Interviewer: The site on this Steitzviridae coat protein is mostly β-strand, with basic, acidic and aromatic side chains crowded together. How does a helical minibinder of 63 residues complement such a mixed surface?

The target sequence is: MFADPQTITLDGAGGTAKNLVKINQDNYGSEYYLADADGLSEYRLKIRHSKETVKAGANPVDRHNVELTQYVYPTTAVPNGRTRQIYVVLRMEPGDSLTAAEDLFEALPHWLTDANSIKLLGWES

The starting binder is: GPPENPEALSDIDKGEVEYSVSMAEEAEARGEERETELYKARAEQYGNYDILRDWVEERRRQQ

Folding the sequences together gives this model.
């Protein structure tokens, strides 16, 4: 079970911790929320598990979804506000190696260094 | 451009459509306008939302 609250730290080490409080829970997922104290944005963290619909004879697929969303509130300069979302979906077969799945799942966040993130925002590939 | 028939999508894209449509429908039911718009936009990368929603509903009935 994931803890309540969940801490998200912007800008990594030395960054600002945001404590998102659980606002929803069901058998397969949860949602955590923070309206930032500065009054400028809100954050949502969603954790959700599901099984994909697959054709007969195809290998089954489980989905593990983690999403972080920031909604920046409207201002006079930006009247529609802004939305930023990052997410990871791990797709795997039920009963596959949990160790292999965990290793793959952790590889992508480790690759998302400051340097690589700057390149992505610069449209490099 | 997005295909006219959702059945032509890859299995990975079908999974994302099913998820995004479901999240949009849940947000709409709660009256959460920004959440609804976000997940509709994610789904719409793959086609017209009304067509995708009907397709997802039909797949649910066939399970």
């Amino acid at each position: 079970m994931f803890a309540d609250p969940q801490t998200i730290t912007l800008d990594g080490a030395g960054g600002t911790a945001k404590n998102l409080v659980k606002i929803n829970q069901d058998n397969y997922g949860s949602e955590y929320y923070l309206a930032d104290a500065d009054g400028l944005s809100e954050y949502r963290l969603k954790i959700r598990h599901s099984k994909e619909t697959v054709k007969a004879g195809a290998n089954p697929v489980d989905r593990h979804n983690v999403e972080l969303t920031q909604y920046v509130y409207p201002t006079t300069a930006v009247p529609n506000g802004r939305t930023r979302q990052i997410y990871v979906v791990l797709r795997m077969e039920p009963g596959d190696s949990l160790t292999a799945a965990e290793d793959l799942f952790e590889a992508l966040p480790h690759w998302l260094t400051d340097a690589n993130s700057i390149k992505l925002l610069g449209w490099e590939s | 451009g997005p295909p006219e028939n959702p059945e032509a999508l890859s299995d990975i894209d079908k999974g994302e459509v099913e998820y995004s449509v479901s999240m949009a429908e849940e947000a709409e039911a709660r009256g959460e306008e920004r959440e609804t718009e976000l997940y509709k936009a994610r789904a719409e990368q793959y086609g017209n939302y009304d067509i995708l929603r009907d397709w997802v509903e039909e797949r649910r009935r066939q399970q």

Designer: Its first two helices lie against the strands, while its third helix and tail reach a loop. All the structures and effects here are computational predictions, judged at the interface rather than measured.

Interviewer: The first step mutates the binder with I12Y and E35K. Which is predicted to bind more tightly, this variant or the start?

Designer: The start, by far; the variant has no reliably modelled position on the target. The binder's Glu35 forms a salt bridge with the target's Lys46, hydrogen-bonds to Tyr71 and rests against Arg44, so lysine there probably meets repulsion. Ile12 only grazes the target's Arg91, but the bulkier tyrosine may share the blame.

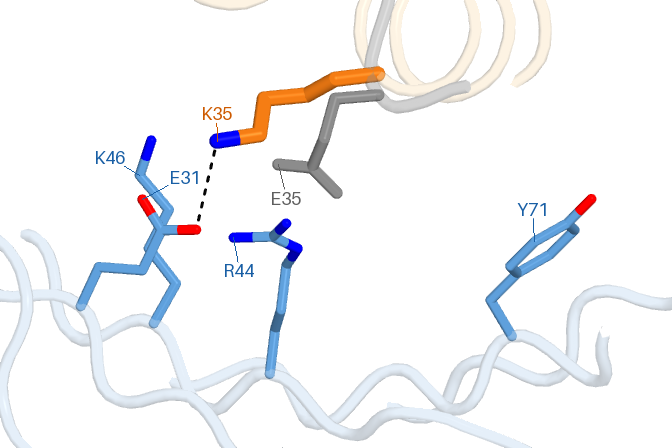
E35K beside the target's Glu31, Arg44, Lys46 and Tyr71, with the old side chain gray, the new one orange and target residues blue. Each close-up shows one of several predicted models, with close polar atoms joined by dashes; some don't hold up in repeat predictions, and the text doesn't count them.

Interviewer: How do M23E and Q63N stack up against the start?

Designer: Ahead in predicted binding, so both carry forward. Methionine lies against the target's Lys46 and Arg48, whereas glutamate forms salt bridges with both, plausibly outweighing its closeness to the target's Glu31. At the binder's tail, Asn63 touches the target's Thr53 without glutamine's hydrogen bond.

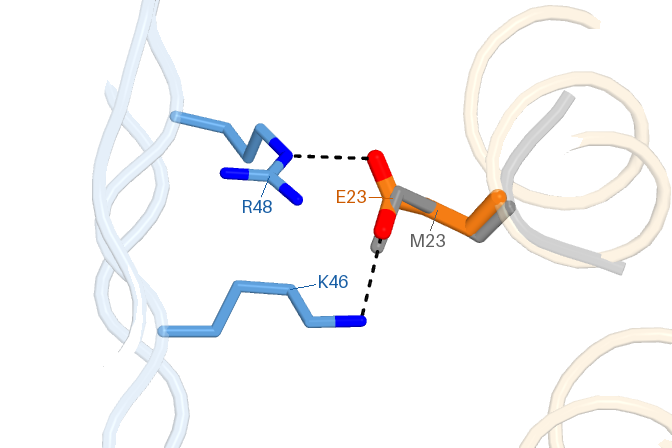
M23E with the target's Lys46 and Arg48.

Interviewer: Is a variant with I12D and R34A predicted to bind less well than the best design so far?

Designer: Yes, weaker binding is predicted. Asp12 gains a salt bridge with the target's Arg91, but Ala34 gives up arginine's bridge to the target's Glu42, keeping only contact with Tyr71. The loss may exceed the gain.

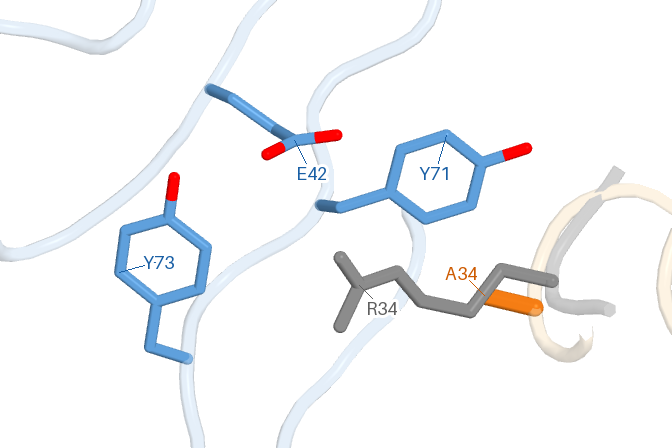
R34A with the target's Glu42, Tyr71 and Tyr73.

Interviewer: Hypothetically, would E16F and E23R make predicted binding worse or better?

Designer: Much worse in the prediction, with no dependable bound arrangement. The binder's Glu16 pairs with the target's Arg63, and Glu23 with Lys46 and Arg48. Phenylalanine cannot form a salt bridge, and arginine would presumably be repelled by that basic patch.

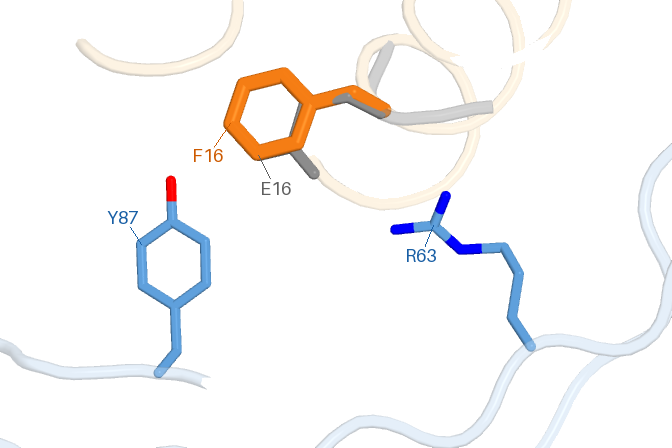
E16F, laid onto the earlier design's pose, with the target's Arg63 and Tyr87.

Interviewer: Compare G15A plus E23M with the best design so far. Which is expected to bind more tightly?

Designer: Neither; the predictions look equivalent, and the mutations are dropped. Met23 loses the salt bridges and just brushes the target's Arg48, while Ala15 makes fuller contact than glycine with the target's Glu52 and Arg63. The binder's Arg34 also gains hydrogen bonds, so these changes may cancel.

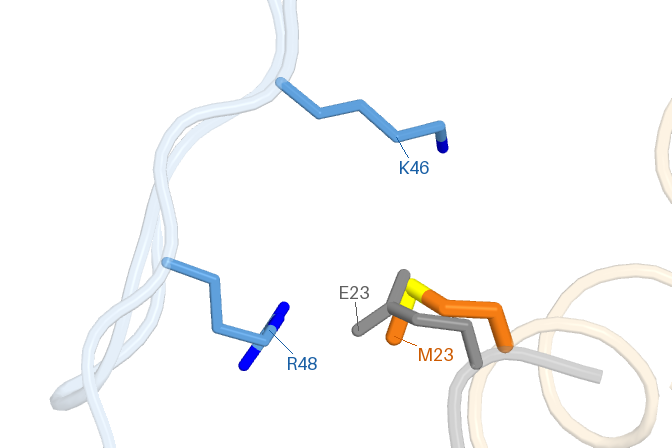
E23M with the target's Lys46 and Arg48.

Interviewer: Where do I12L and N63R stand?

Designer: Behind, as modelled. Leucine still touches the target's Arg91, and the new arginine still touches Thr53. Elsewhere the binder's Arg30 loses a salt bridge with the target's Glu31, but the contacts offer no clear explanation.

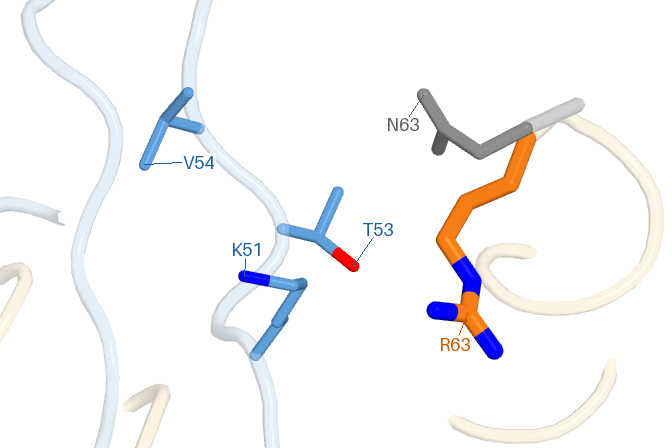
N63R with the target's Lys51, Thr53 and Val54.

Interviewer: Would you expect I12V and R59N to bind less well?

Designer: No, better binding is expected, and this becomes the best design so far. Oddly, both residues do less: Val12 only skims the target's Arg91, and Asn59 loses arginine's hydrogen bond to the backbone of the target's Thr53. A new salt bridge between the binder's Glu7 and the target's Lys55 may account for the gain.

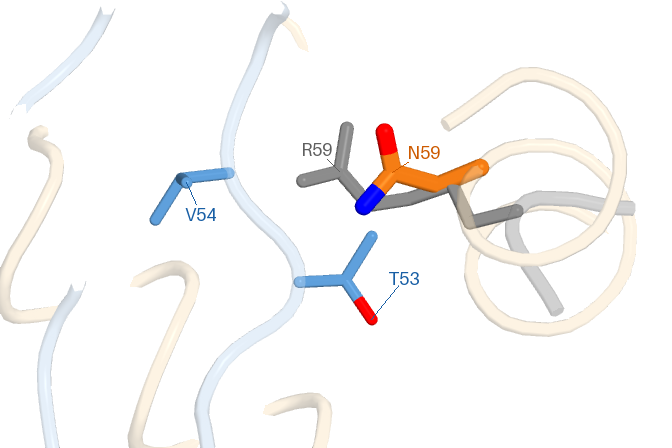
R59N with the target's Thr53 and Val54.

Interviewer: Would Y19F, S22D, R30K and E37R together hurt or help?

Designer: They are predicted to help, and all are kept. Phe19 loses tyrosine's hydrogen bond to the target's Glu67 but still lies over Arg48, Asn65 and Glu67, so the hydroxyl seems dispensable. Lys30, lightly touching the target's Asn24, sheds both arginine's salt bridge with Glu31 and its unfavorable closeness to Arg48. Binder positions 22 and 37 make no lasting contact before or after. No single mutation can be credited.

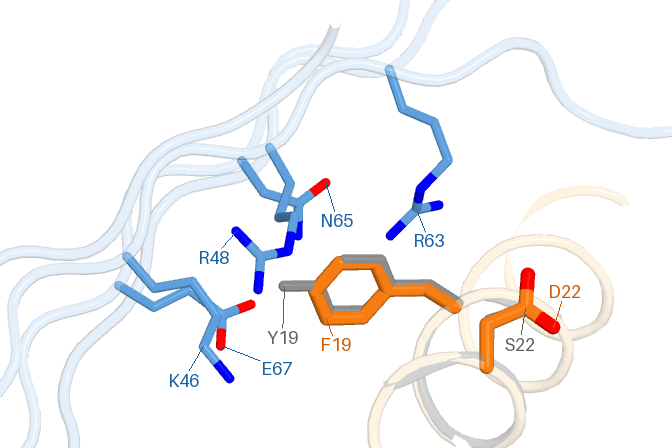
Y19F and S22D with the target's Lys46, Arg48, Arg63, Asn65 and Glu67.

Interviewer: Between the best design so far and a variant with E4D and E57R, which is modelled to bind more tightly?

Designer: They look equivalent computationally, so the design stays as it is. Neither position, in the binder's opening loop and third helix, engages the target with either side chain, which probably explains why even a charge reversal passes unnoticed.

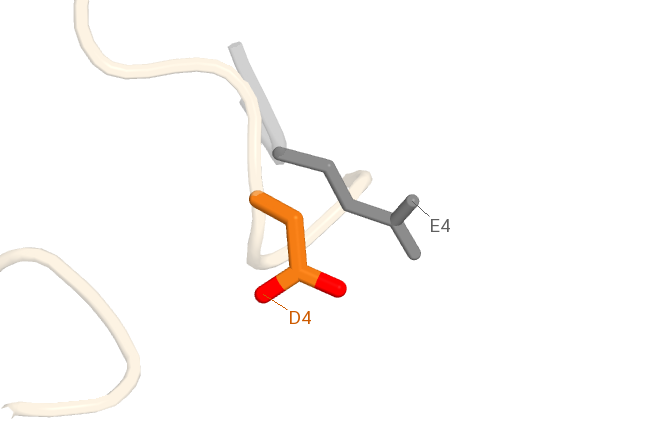
E4D, with no target residue close enough to draw.

Interviewer: How does a variant with D11E, R34K, Y39E and N59H compare?

Designer: Far behind in the prediction, with its placement uncertain. The binder's Tyr39 hydrogen-bonds to the target's Glu67 and Gln85, and glutamate would likely set acid against acid. Lys34 keeps its charge but may not reach the target's Glu42 as arginine does. Asp11 and Asn59 have only glancing contacts to lose.

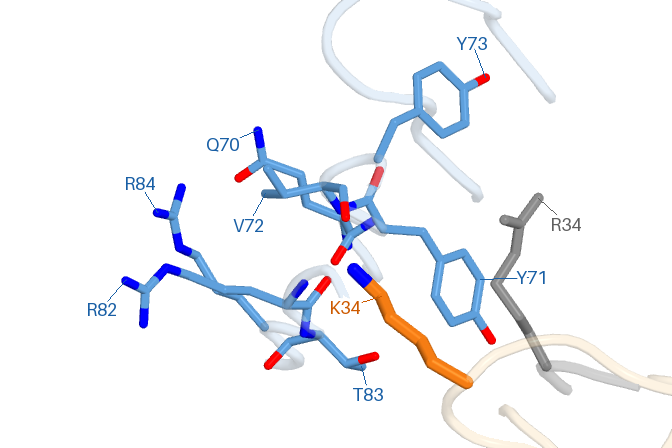
R34K, laid onto the earlier design's pose, with target residues including Tyr71, Tyr73 and Thr83.

Interviewer: Is weaker binding expected with K30E, R34Q, L38F and R42Q?

Designer: Yes, far weaker binding is predicted, and no convincing complex emerges. Glutamines cannot replace the salt bridges from the binder's Arg34 and Arg42 to the target's Glu42 and Glu67. Phenylalanine might also crowd the target's Gln85, where Leu38 sits, and Glu30 could be repelled by the target's Glu31.

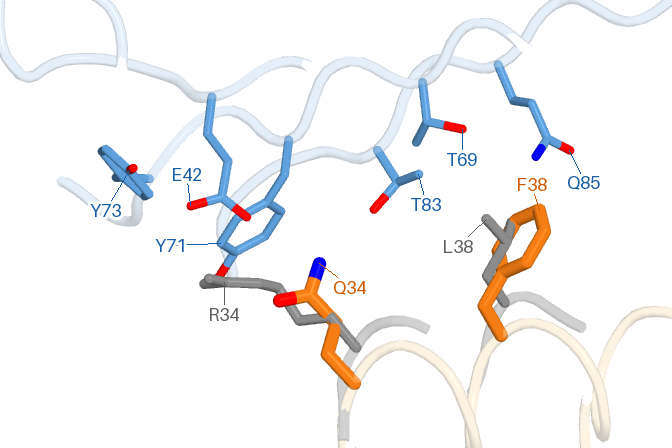
L38F and R34Q with target residues including Glu42, Tyr71 and Gln85.

Interviewer: Would D11L, V12W, E32Q and R42I be expected to make it a worse binder or a better one?

Designer: Far worse, by prediction, with no settled binding mode. Isoleucine removes Arg42's salt bridge with the target's Glu67 and hydrogen bond to Gln85, while Gln32 forfeits a bridge to the target's Arg44. Leucine and tryptophan add greasy bulk near the target's Arg91, which may not suit that polar edge.

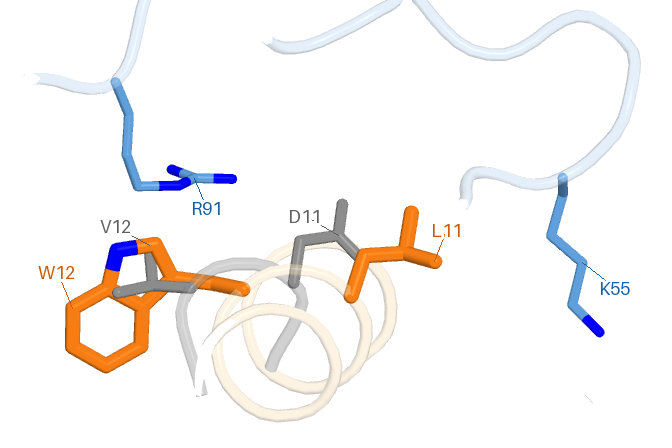
V12W and D11L, laid onto the earlier design's pose, with the target's Lys55 and Arg91.

Interviewer: Take D11L with E18I. Is the variant or the best design so far predicted to bind more tightly?

Designer: The best design so far, by a wide predicted margin; the variant cannot be placed reliably. The binder's Glu18 hydrogen-bonds to both the backbone and side chain of the target's Thr53, which isoleucine's side chain cannot do. However, D11L appears in both this step and the previous one, so it is also suspect.

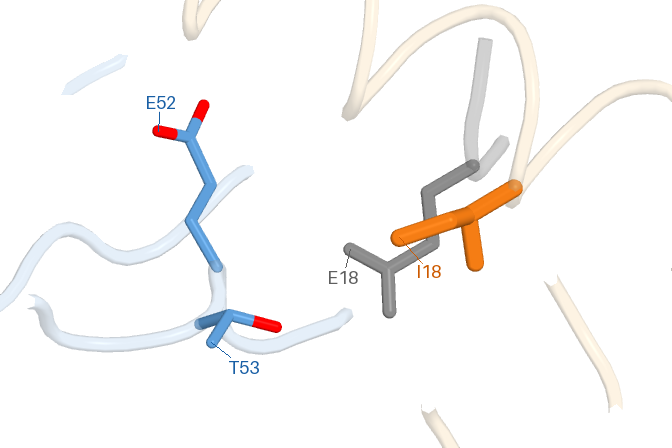
E18I with the target's Glu52 and Thr53.

Interviewer: How do E16P, K30E, R42Y and N59D measure up?

Designer: Well behind in the modelling, again without a trustworthy complex. Proline removes the salt bridge to the target's Arg63 and may distort the binder's first helix. Tyrosine might stack on the target's Tyr87, which Arg42 touches, but offers no positive charge to Glu67. The new acids at 30 and 59 replace only faint contacts.

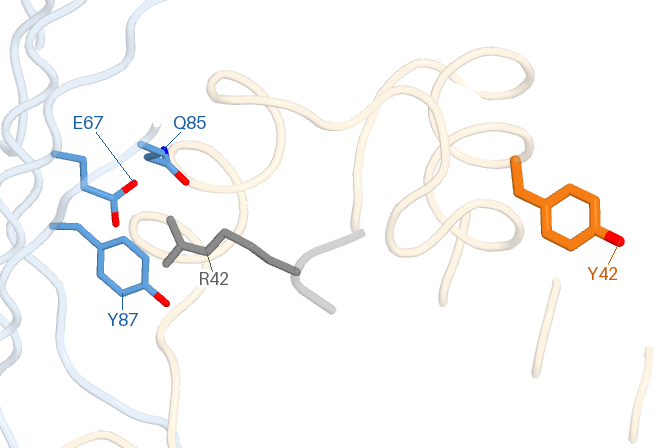
R42Y, laid onto the earlier design's pose, with the target's Glu67, Gln85 and Tyr87.

Interviewer: Is weaker binding predicted for Y46H and E57R?

Designer: No, comparable binding is expected, and neither is adopted. These positions on the binder's second and third helices have no consistent target contact before or after.

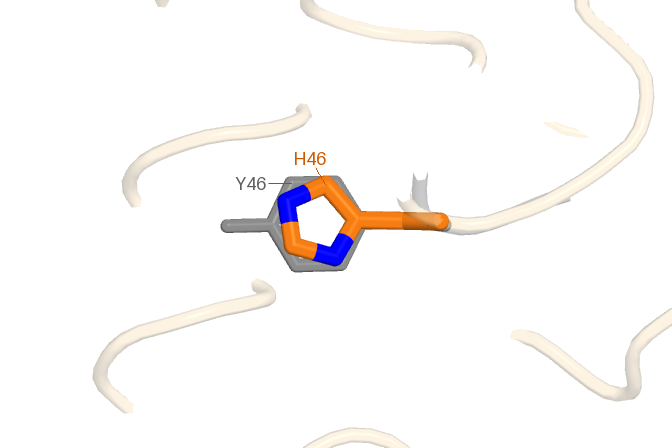
Y46H, with no target residue near enough to draw.

Interviewer: And would S20A and A41G leave computed binding worse or better?

Designer: Worse, according to the prediction. Neither position holds a contact with the target, old or new, so contacts don't explain it. Glycine may loosen the binder's second helix, though that is only an inference.

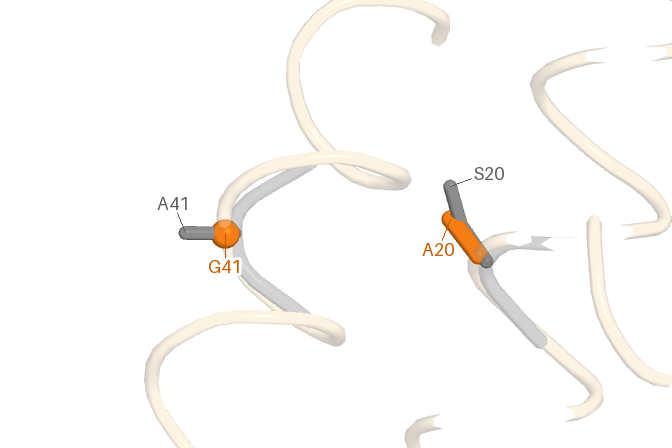
S20A and A41G, with no target residue within drawing range.

Interviewer: Which design comes out best overall?

Designer: The one from the eighth step, carrying I12V, Y19F, S22D, M23E, R30K, E37R, R59N and Q63N. Its predicted binding is far better than the start's, and its interface is modelled with confidence.

Its sequence is: GPPENPEALSDVDKGEVEFSVDEAEEAEAKGEERETRLYKARAEQYGNYDILRDWVEENRRQN

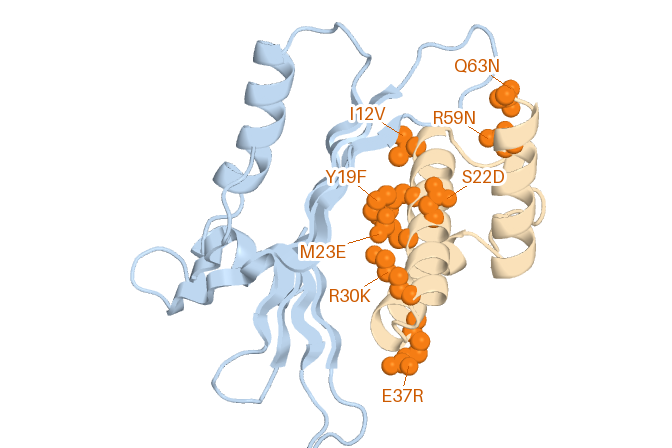
The whole final complex, with the target pale blue, the binder pale orange and side chains that differ from the start as orange spheres.

Interviewer: So what does this target want from a binder?

Designer: The predictions favor charges matched patch by patch. Acids on the binder face the target's bases: Glu7 at Lys55, Glu16 at Arg63, Glu23 and Glu26 at Arg48, Glu32 at Arg44, and Glu23 and Glu35 at Lys46. Methionine at 23 does hold level when paired with Ala15. The binder's Arg34 and Arg42 answer the target's Glu42 and Glu67, and every variant replacing either fares worse, though always alongside other mutations.

Among these charges, the predictions favor an aromatic ring at binder position 19 over the target's Arg48, Asn65 and Glu67, and Leu38 against the target's Gln85. The binder's Tyr39 supplies hydrogen bonds to the target's Glu67 and Gln85, and its Glu18 does so to Thr53.

They argue against positive charge at binder positions 23 and 35, large aromatics at 12, and swapping polar contact residues for hydrophobic ones. Helix-weakening glycine or proline also looks risky, even where the side chain never touches the target.